Q: What is the target, and what are the starting sequences?

A: It is a DUF3037 domain-containing protein from Bacteroidota, possibly a single domain of it. The binder is a nanobody, numbered sequentially along its chain.

Target: MQEKNLYEYAIIRLLPNVEREEFLNVGLILFCKHKKFIKVAFEVDENRLKAFATIDVDFIKRNLLAFQQIANADKDAGLVATFDLPSRFRWLTAMRSSMIQTSRPHPGMCADLEKTFDRIYAQLVSQMEE

Starting nanobody: QVKLEESGGGSVQAGGSLRLSCAASGHSINDYAVGWFRQVPGKEREGVARILGNADTTWYADSVRDRFTISQDNAKNTVYLQMNSLKLEDTAIYYCTLKAVLPSDGGAEYRVWGQGTQVTVSS

The two are predicted to dock like this:
């Protein structure tokens, strides 16, 4: 009988033009309190970004990297990175910046958090593409 | 510009193992999703496996899941595909490929392909 872990995930979304409320799903954050697990991954298809107006690539890069650094409690990532793990997850999934937001958190149960992360990422963010 | 060197292909009997290597130069593999496609002559290429360099998250095609393992060695800037329990159906040319995970403002290559490595599985 497999041990089950309660987790929550959210899709990371880029909003290259906030005024038009158009977005790209670009990443995943997944959190499990009891296993002290938090993981962020992202990838942004440059070709899909070309469908939008002028894009500040450095701003996108900095914001996605900062998101991941906060989730991982990187000490150079500012005040929120010093919060405990559940508080970091709640802050990251509640924020509504001009460029990055998330979906609402979705709960689930699983035996293996890493495999579950990989499966959800492939289903909702990106698979193998030419 | 990033360059790829592939190695590790060859012939093996069914049930055997091979390990493919994809060594990158010019840029860190942490900036890429790195993986393999394979192609049987006369058929379309199909994805085999990939890993995100900056997050160590993996994907596998259903036909290879639990038999193949993709991994990375950042010190050697190299990604490996360990292929176990090989089947006749795994015979193909395997192409390493890199896709940039973050956008570039300079128009740098977002997709790079290796030259391909033959894998032949015999009974």
């Amino acid at each position: 009988m497999q041990e089950k872990n309660l987790y929550e995930y959210a899709i990371i979304r880029l909003l290259p033009n906030v005024e038009r409320e158009e977005f790209l799903n670009v990443g995943l954050i997944l959190f499990c309190k009891h296993k002290k697990f938090i993981k962020v991954a992202f990838e942004v298809d440059e070709n899909r970004l070309k469908a939008f107006a002028t894009i500040d690539v450095d701003f996108i890069k900095r914001n996605l990297l900062a998101f991941q650094q906060i989730a991982n409690a990187d000490k150079d990532a500012g005040l929120v990175a010093t919060f405990d793990l559940p508080s970091r997850f709640r802050w990251l999934t509640a924020m509504r910046s001009s460029m990055i937001q998330t979906s609402r958190p979705h709960p689930g149960m699983c035996a293996d958090l890493e495999k579950t992360f990989d499966r959800i990422y492939a289903q909702l963010v990106s698979q193998m593409e030419e | 510009q990033v360059k790829l060197e592939e190695s590790g292909g060859g012939s093996v009997q069914a049930g055997g193992s091979l390990r493919l290597s994809c060594a990158a130069s010019g840029h860190s593999i942490n900036d890429y999703a790195v993986g393999w496609f394979r192609q049987v002559p006369g058929k379309e290429r199909e994805g085999v496996a990939r890993i995100l360099g900056n997050a160590d998250t993996t994907w596998y095609a259903d036909s290879v899941r639990d038999r193949f393992t993709i991994s990375q060695d950042n010190a050697k800037n190299t990604v490996y595909l360990q292929m176990n329990s090989l089947k006749l159906e795994d015979t193909a040319i395997y192409y390493c490929t890199l896709k940039a995970v973050l956008p570039s403002d300079g128009g740098a290559e977002y997709r790079v392909w290796g030259q391909g490595t033959q894998v032949t599985v015999s009974s």

Every structure and binding change here is a computer prediction, not a measurement.

Q: Where is the site?

A: It spans a strand around target F42, an acidic loop from E43 to D45, helices bearing K61, D118 and Y121, and the tail from M128 to E130. The nanobody meets it with CDR2, CDR3 and some framework.

Q: Suppose the first step puts N54Y/A100N into the nanobody. Would it become a poorer binder?

A: Yes, a far poorer one, by prediction. Binder N54 in CDR2 only grazes target F42 and Q68, and A100 in CDR3 grazes target V44. Both side chains grow, but the variant has no reliable pose to explain the loss. The starting sequence remains the working design.

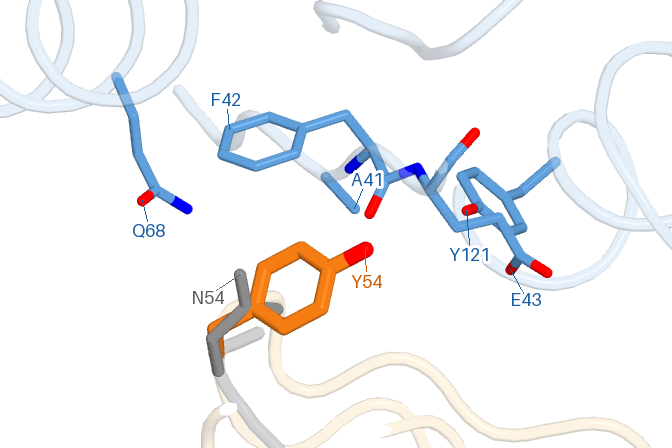
N54Y overlaid on the earlier pose near target F42 and Q68, with the old side chain gray, the new one orange and target residues blue. Dashes in these pictures mark polar contacts in a single prediction; a bond that most other predictions lack is treated as absent in the text.

Q: Does A55Y/T57I/L102R strengthen the hold on the target?

A: No, predicted binding gets much weaker. In CDR2, A55 lies against target A41 and its backbone hydrogen-bonds to K39, while T57 meets target F117 and D118. In CDR3, L102 rests on target F42, K61 and L65. No dependable pose emerges, but a charged arginine may suit that largely greasy patch poorly. The changes are dropped.

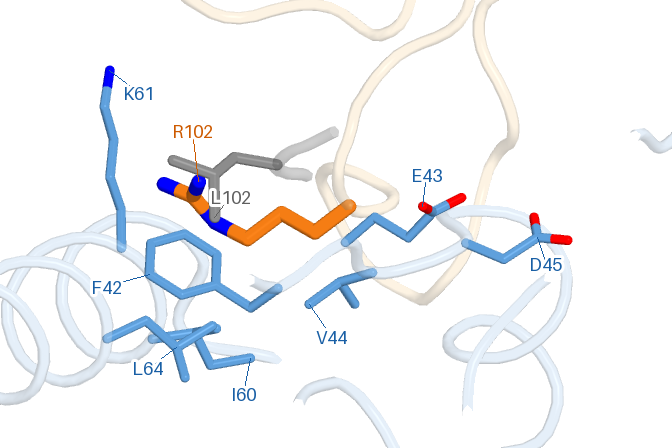
L102R overlaid on the earlier pose, beside target F42, K61 and L64.

Q: True or false: R50V/A55W strengthens binding.

A: False; modelled binding falls sharply, and the pair is discarded. Valine cannot make the salt bridge from CDR2's R50 to target E43, and tryptophan may be too big where A55 meets the target strand. With no trustworthy pose, both reasons are inferences.

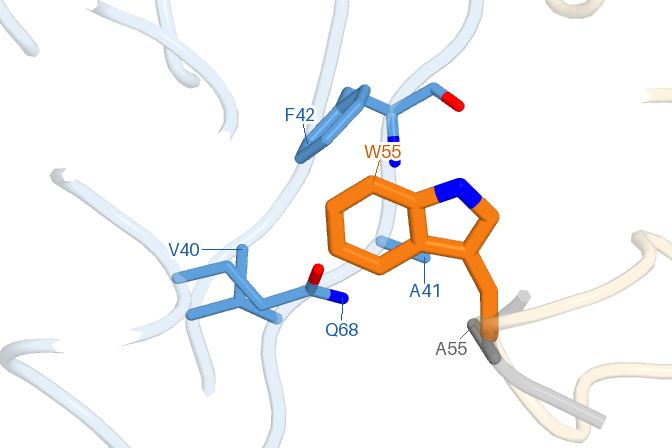
A55W overlaid on the earlier pose, near target A41, F42 and Q68.

Q: With D56G/G107S/A108P, would the nanobody be a poorer binder?

A: No, it is predicted to be a better one, and this becomes the working design. CDR2 position 56 only brushes target K39 either way, and CDR3 positions 107 and 108 make no lasting contact. Binder W59 gains contact with target Q127, while K99 loses its salt bridge to target E129. Shedding an acid near an acidic target might help, as might stiffening CDR3 with proline, but the contacts don't settle it.

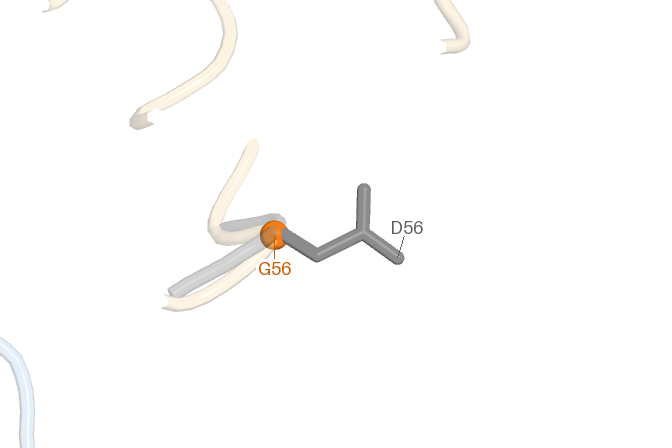
D56G, with no target residue near enough to draw.

Q: Does T57L/W59L tighten the hold?

A: No, computed binding weakens greatly, so neither stays. In CDR2, L57 meets target F117, D118 and Y121 as threonine does. L59 keeps tryptophan's contacts with target Q127 and M128 and adds A122. Binder F37 and R50 lose touch with target M128, although new salt bridges form to E129. Losing the broad indole may loosen packing around the tail, or leucine may fit poorly at 57.

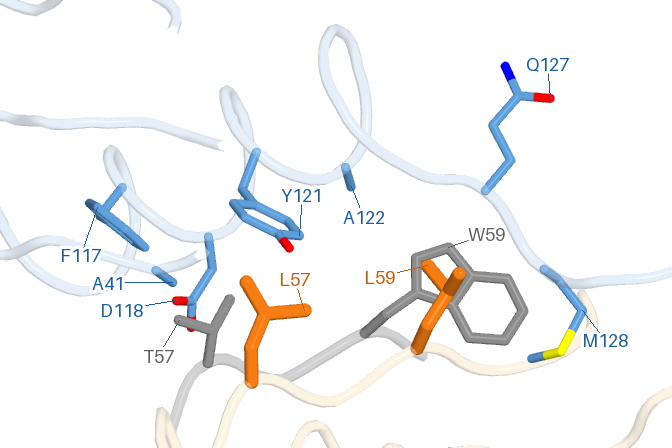
T57L/W59L beside target F117, D118, Y121 and M128.

Q: True or false: L52I/T58S improves binding.

A: False; predicted binding gets weaker, and the working design stands. Both are conservative CDR2 changes. I52 still lies against target Y121, and position 58 still hydrogen-bonds to target D118, now through its backbone. Leucine's shape or threonine's side-chain bond may matter, but this step cannot separate them.

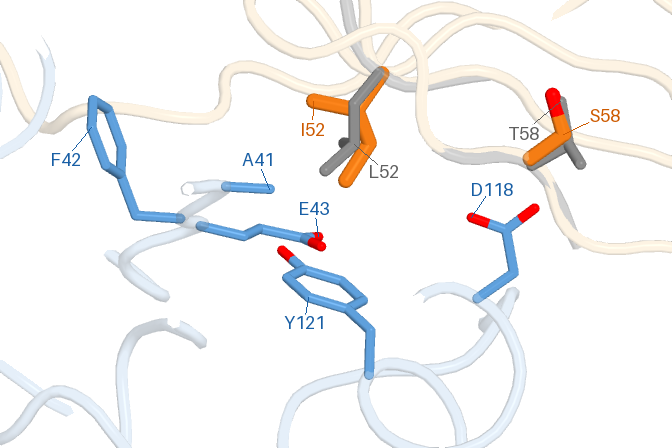
L52I/T58S near target E43, D118 and Y121.

Q: Suppose CDR3 carries K99R/V101H. Is that a poorer binder?

A: Yes, a poorer one in the model, so it is set aside. Binder K99 only skims target E43, D45 and E129, whereas arginine forms a salt bridge with E43. H101 keeps valine's contact with target E43 and its backbone hydrogen bond to V44, but binder L102 loses target L64. The larger side chains may shift the loop enough to outweigh the new bridge.

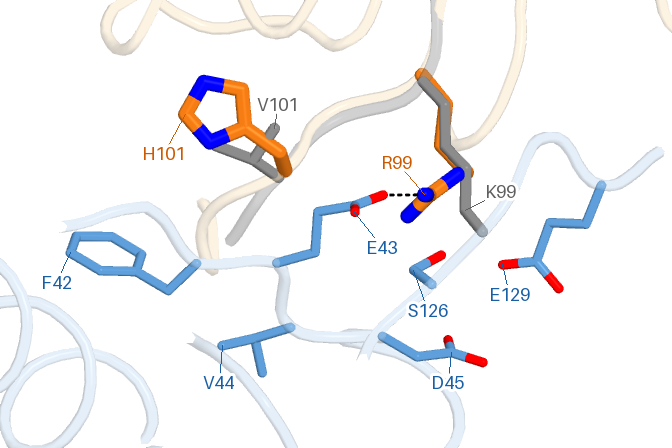
K99R/V101H beside target E43, V44, D45 and E129.

Q: Does L52Q/T97Y/R111K strengthen the grip?

A: No, predicted binding stays roughly where it was, and the changes are not kept. Binder Q52 gives up leucine's contact with target Y121, instead touching E43 and hydrogen-bonding to the F42 backbone. In CDR3, Y97 settles against target M128, which threonine hardly reaches, and K111 moves arginine's hydrogen bond from the backbone of target E129 to that of E130. Gains and losses seem to cancel.

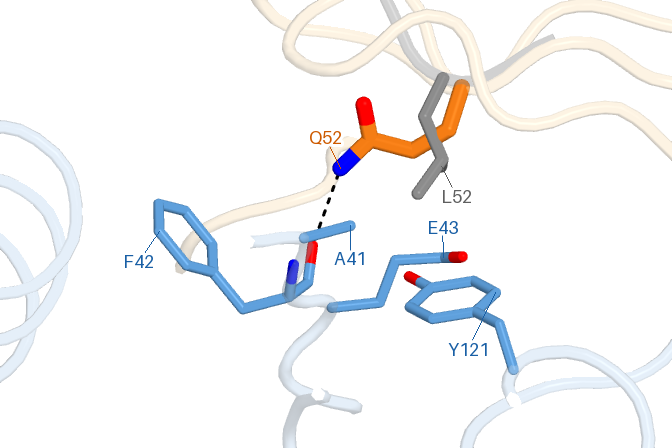
L52Q near target F42, E43 and Y121.

Q: True or false: A100Q/R111G strengthens binding.

A: False; binding is expected to weaken, so the working design is unchanged. Binder Q100, like alanine, scarcely reaches target V44. Glycine at 111 loses arginine's hydrogen bond to the target E129 backbone and its contact with E130. That is the likelier cause, since a long, positive side chain suits this acidic tail.

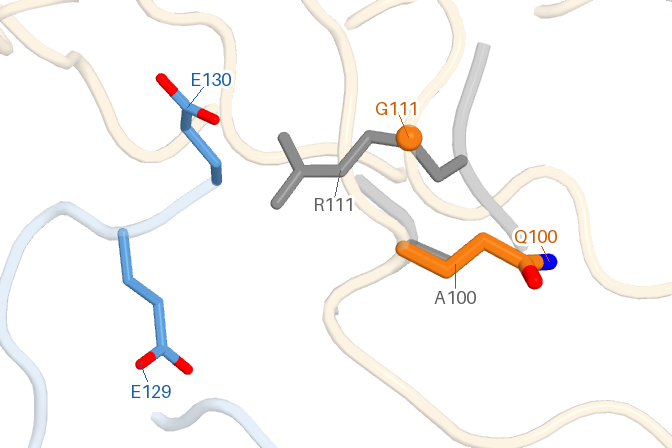
A100Q/R111G with target E129 and E130.

Q: Would T57V/A100N make it a poorer binder?

A: No, the prediction is a better one, and it becomes the working design. Binder V57 keeps the contacts with target F117, D118 and Y121. It swaps threonine's hydroxyl for a methyl at nearly the same size, which plausibly suits those aromatic rings. N100 still only grazes target V44. Salt bridges also appear from binder D31 to target K61 and from binder K99 to target E129, so neither change earns sole credit.

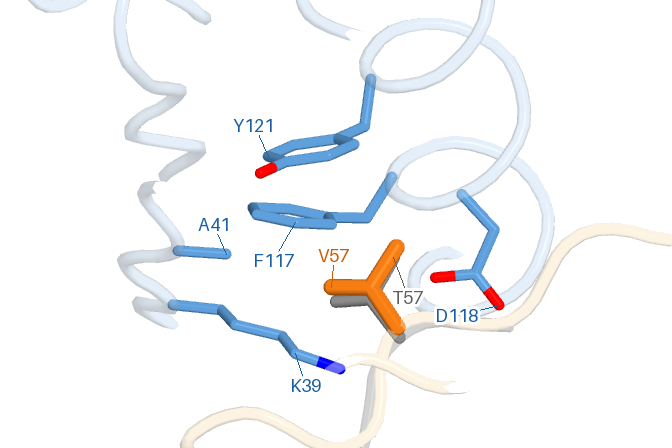
T57V against target F117, D118 and Y121.

Q: Does N100M/D105R strengthen the hold?

A: No, computed binding hardly moves, and the pair is left out. Binder M100 remains at the edge of target V44. In CDR3, D105 sits near like charges on target D56 and D58, and arginine forms salt bridges with them. That looks attractive, but such bridges may gain little when they compete with water.

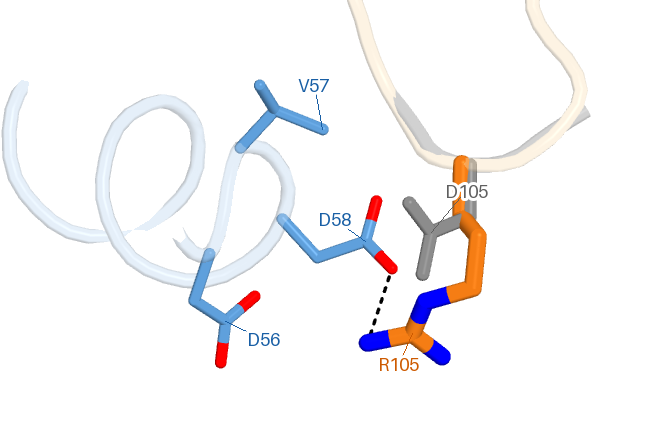
D105R beside target D56, V57 and D58.

Q: True or false: G53V/N54Y strengthens binding.

A: True, predicted binding improves, giving a new working design. CDR2 position 53 has no stable target contact as glycine or valine. Y54 hydrogen-bonds to the backbone of target F42, which asparagine only brushes. Binder P103 gains a backbone hydrogen bond to target K61, while binder D31 loses its bridge there. N54Y and A100N fare badly in the first step, yet both are now present, so their effect apparently depends on the surrounding residues.

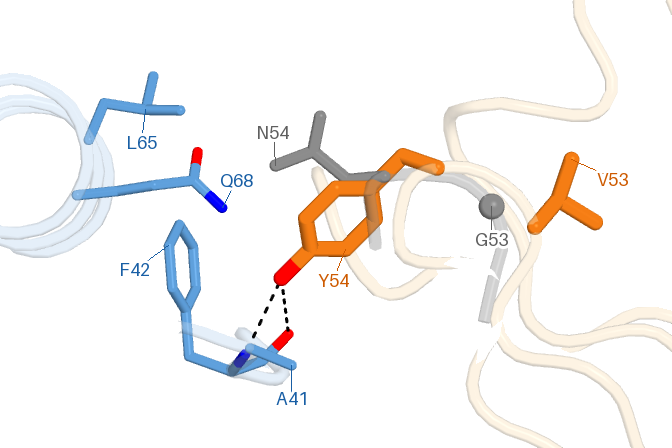
G53V/N54Y near target F42, L65 and Q68.

Q: Suppose V57L/P103G/Y110F is added. Would binding be poorer?

A: Yes, much poorer in the model, so none is kept. Binder L57 touches the same target residues as valine, but binder A55 and T58 lose their hydrogen bonds to target K39 and D118, suggesting that leucine displaces CDR2. In CDR3, G103 loses proline's rigidity and its contact with target V44, and F110 lacks the hydroxyl that bonds tyrosine to target D45. Any of these could contribute.

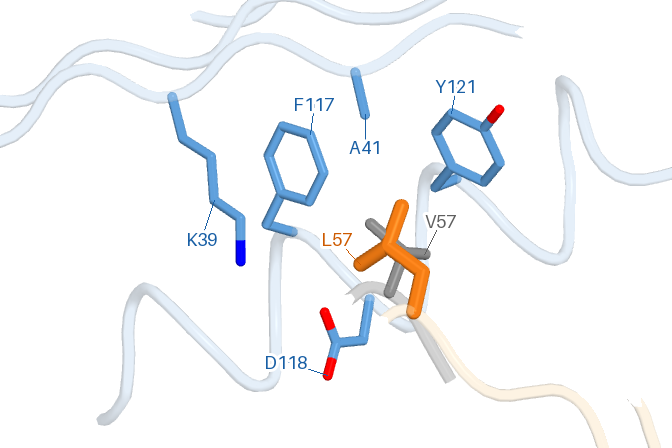
V57L beside target F117, D118 and Y121.

Q: Does L52R/K99E strengthen the hold?

A: No, predicted binding drops steeply, and the working design stays. Binder L52 rests against target E43 and Y121, and K99 now has a salt bridge with target D45. No reliable pose results, but glutamate at 99 would probably turn that attraction into repulsion, and arginine may crowd position 52.

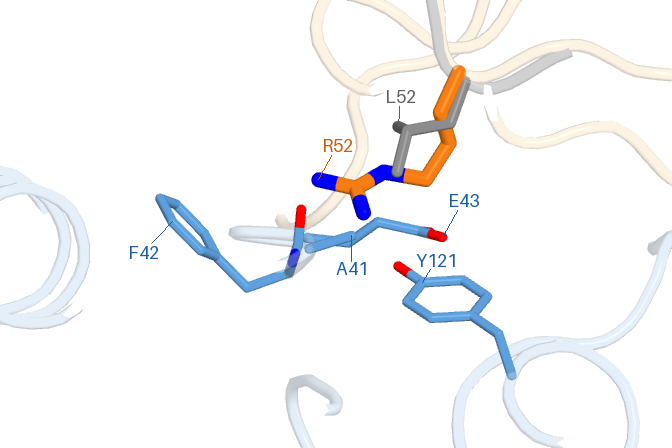
L52R overlaid on the earlier pose, near target E43 and Y121.

Q: True or false: A55W/L102D strengthens binding.

A: False; modelled binding is far weaker, and the pair is rejected. Binder A55 bonds through its backbone to target K39, and L102 lies on target F42. The variant cannot be placed with confidence. Every variant with a large ring at 55 or a charge at 102 fares badly, though neither change is tested alone.

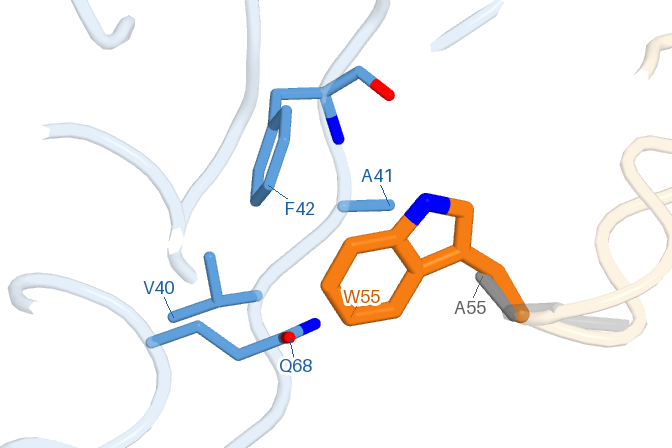
A55W overlaid on the earlier pose, beside target V40, A41 and F42.

Q: Which design is best overall?

A: The one combining D56G/G107S/A108P, T57V/A100N and G53V/N54Y. It is predicted to bind far better than the start, with a confidently modelled interface.

Final nanobody: QVKLEESGGGSVQAGGSLRLSCAASGHSINDYAVGWFRQVPGKEREGVARILVYAGVTWYADSVRDRFTISQDNAKNTVYLQMNSLKLEDTAIYYCTLKNVLPSDGSPEYRVWGQGTQVTVSS

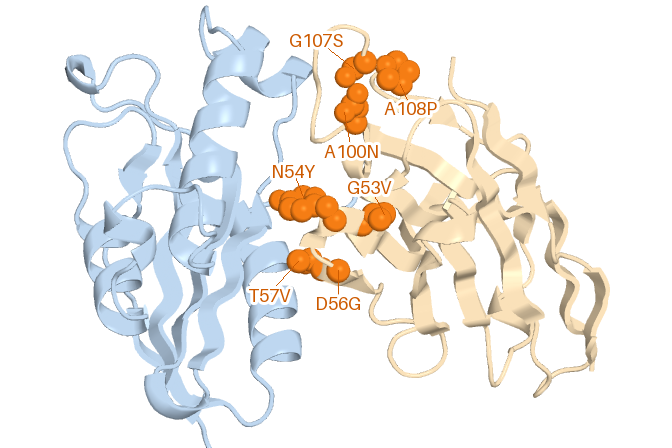
The final complex, with the target pale blue, the binder pale orange and side chains that differ from the start as orange spheres.

Q: What does this target want from a binder?

A: In CDR2, the predictions favor a compact valine at 57 against target F117 and Y121, T58 bonded to target D118, and a broad W59 on target M128. Along the target strand, they favor a small residue at 55 and, in this setting, Y54 reaching the F42 backbone.

In CDR3, they favor nonpolar V101, L102 and P103 along target F42 to V44. The target's acids are met by positive or hydrogen-bonding groups: binder R50 at E43, K99 and Y110 at D45, and R111 at the tail, where framework F37 and W113 also rest.

Since the changes come in groups, the cautions are inferences. The predictions argue against large rings at binder position 55, leucine at 57, an acid at 99, charge at 102, and glycine at 103 or 111. Extra salt bridges do not reliably improve predicted binding.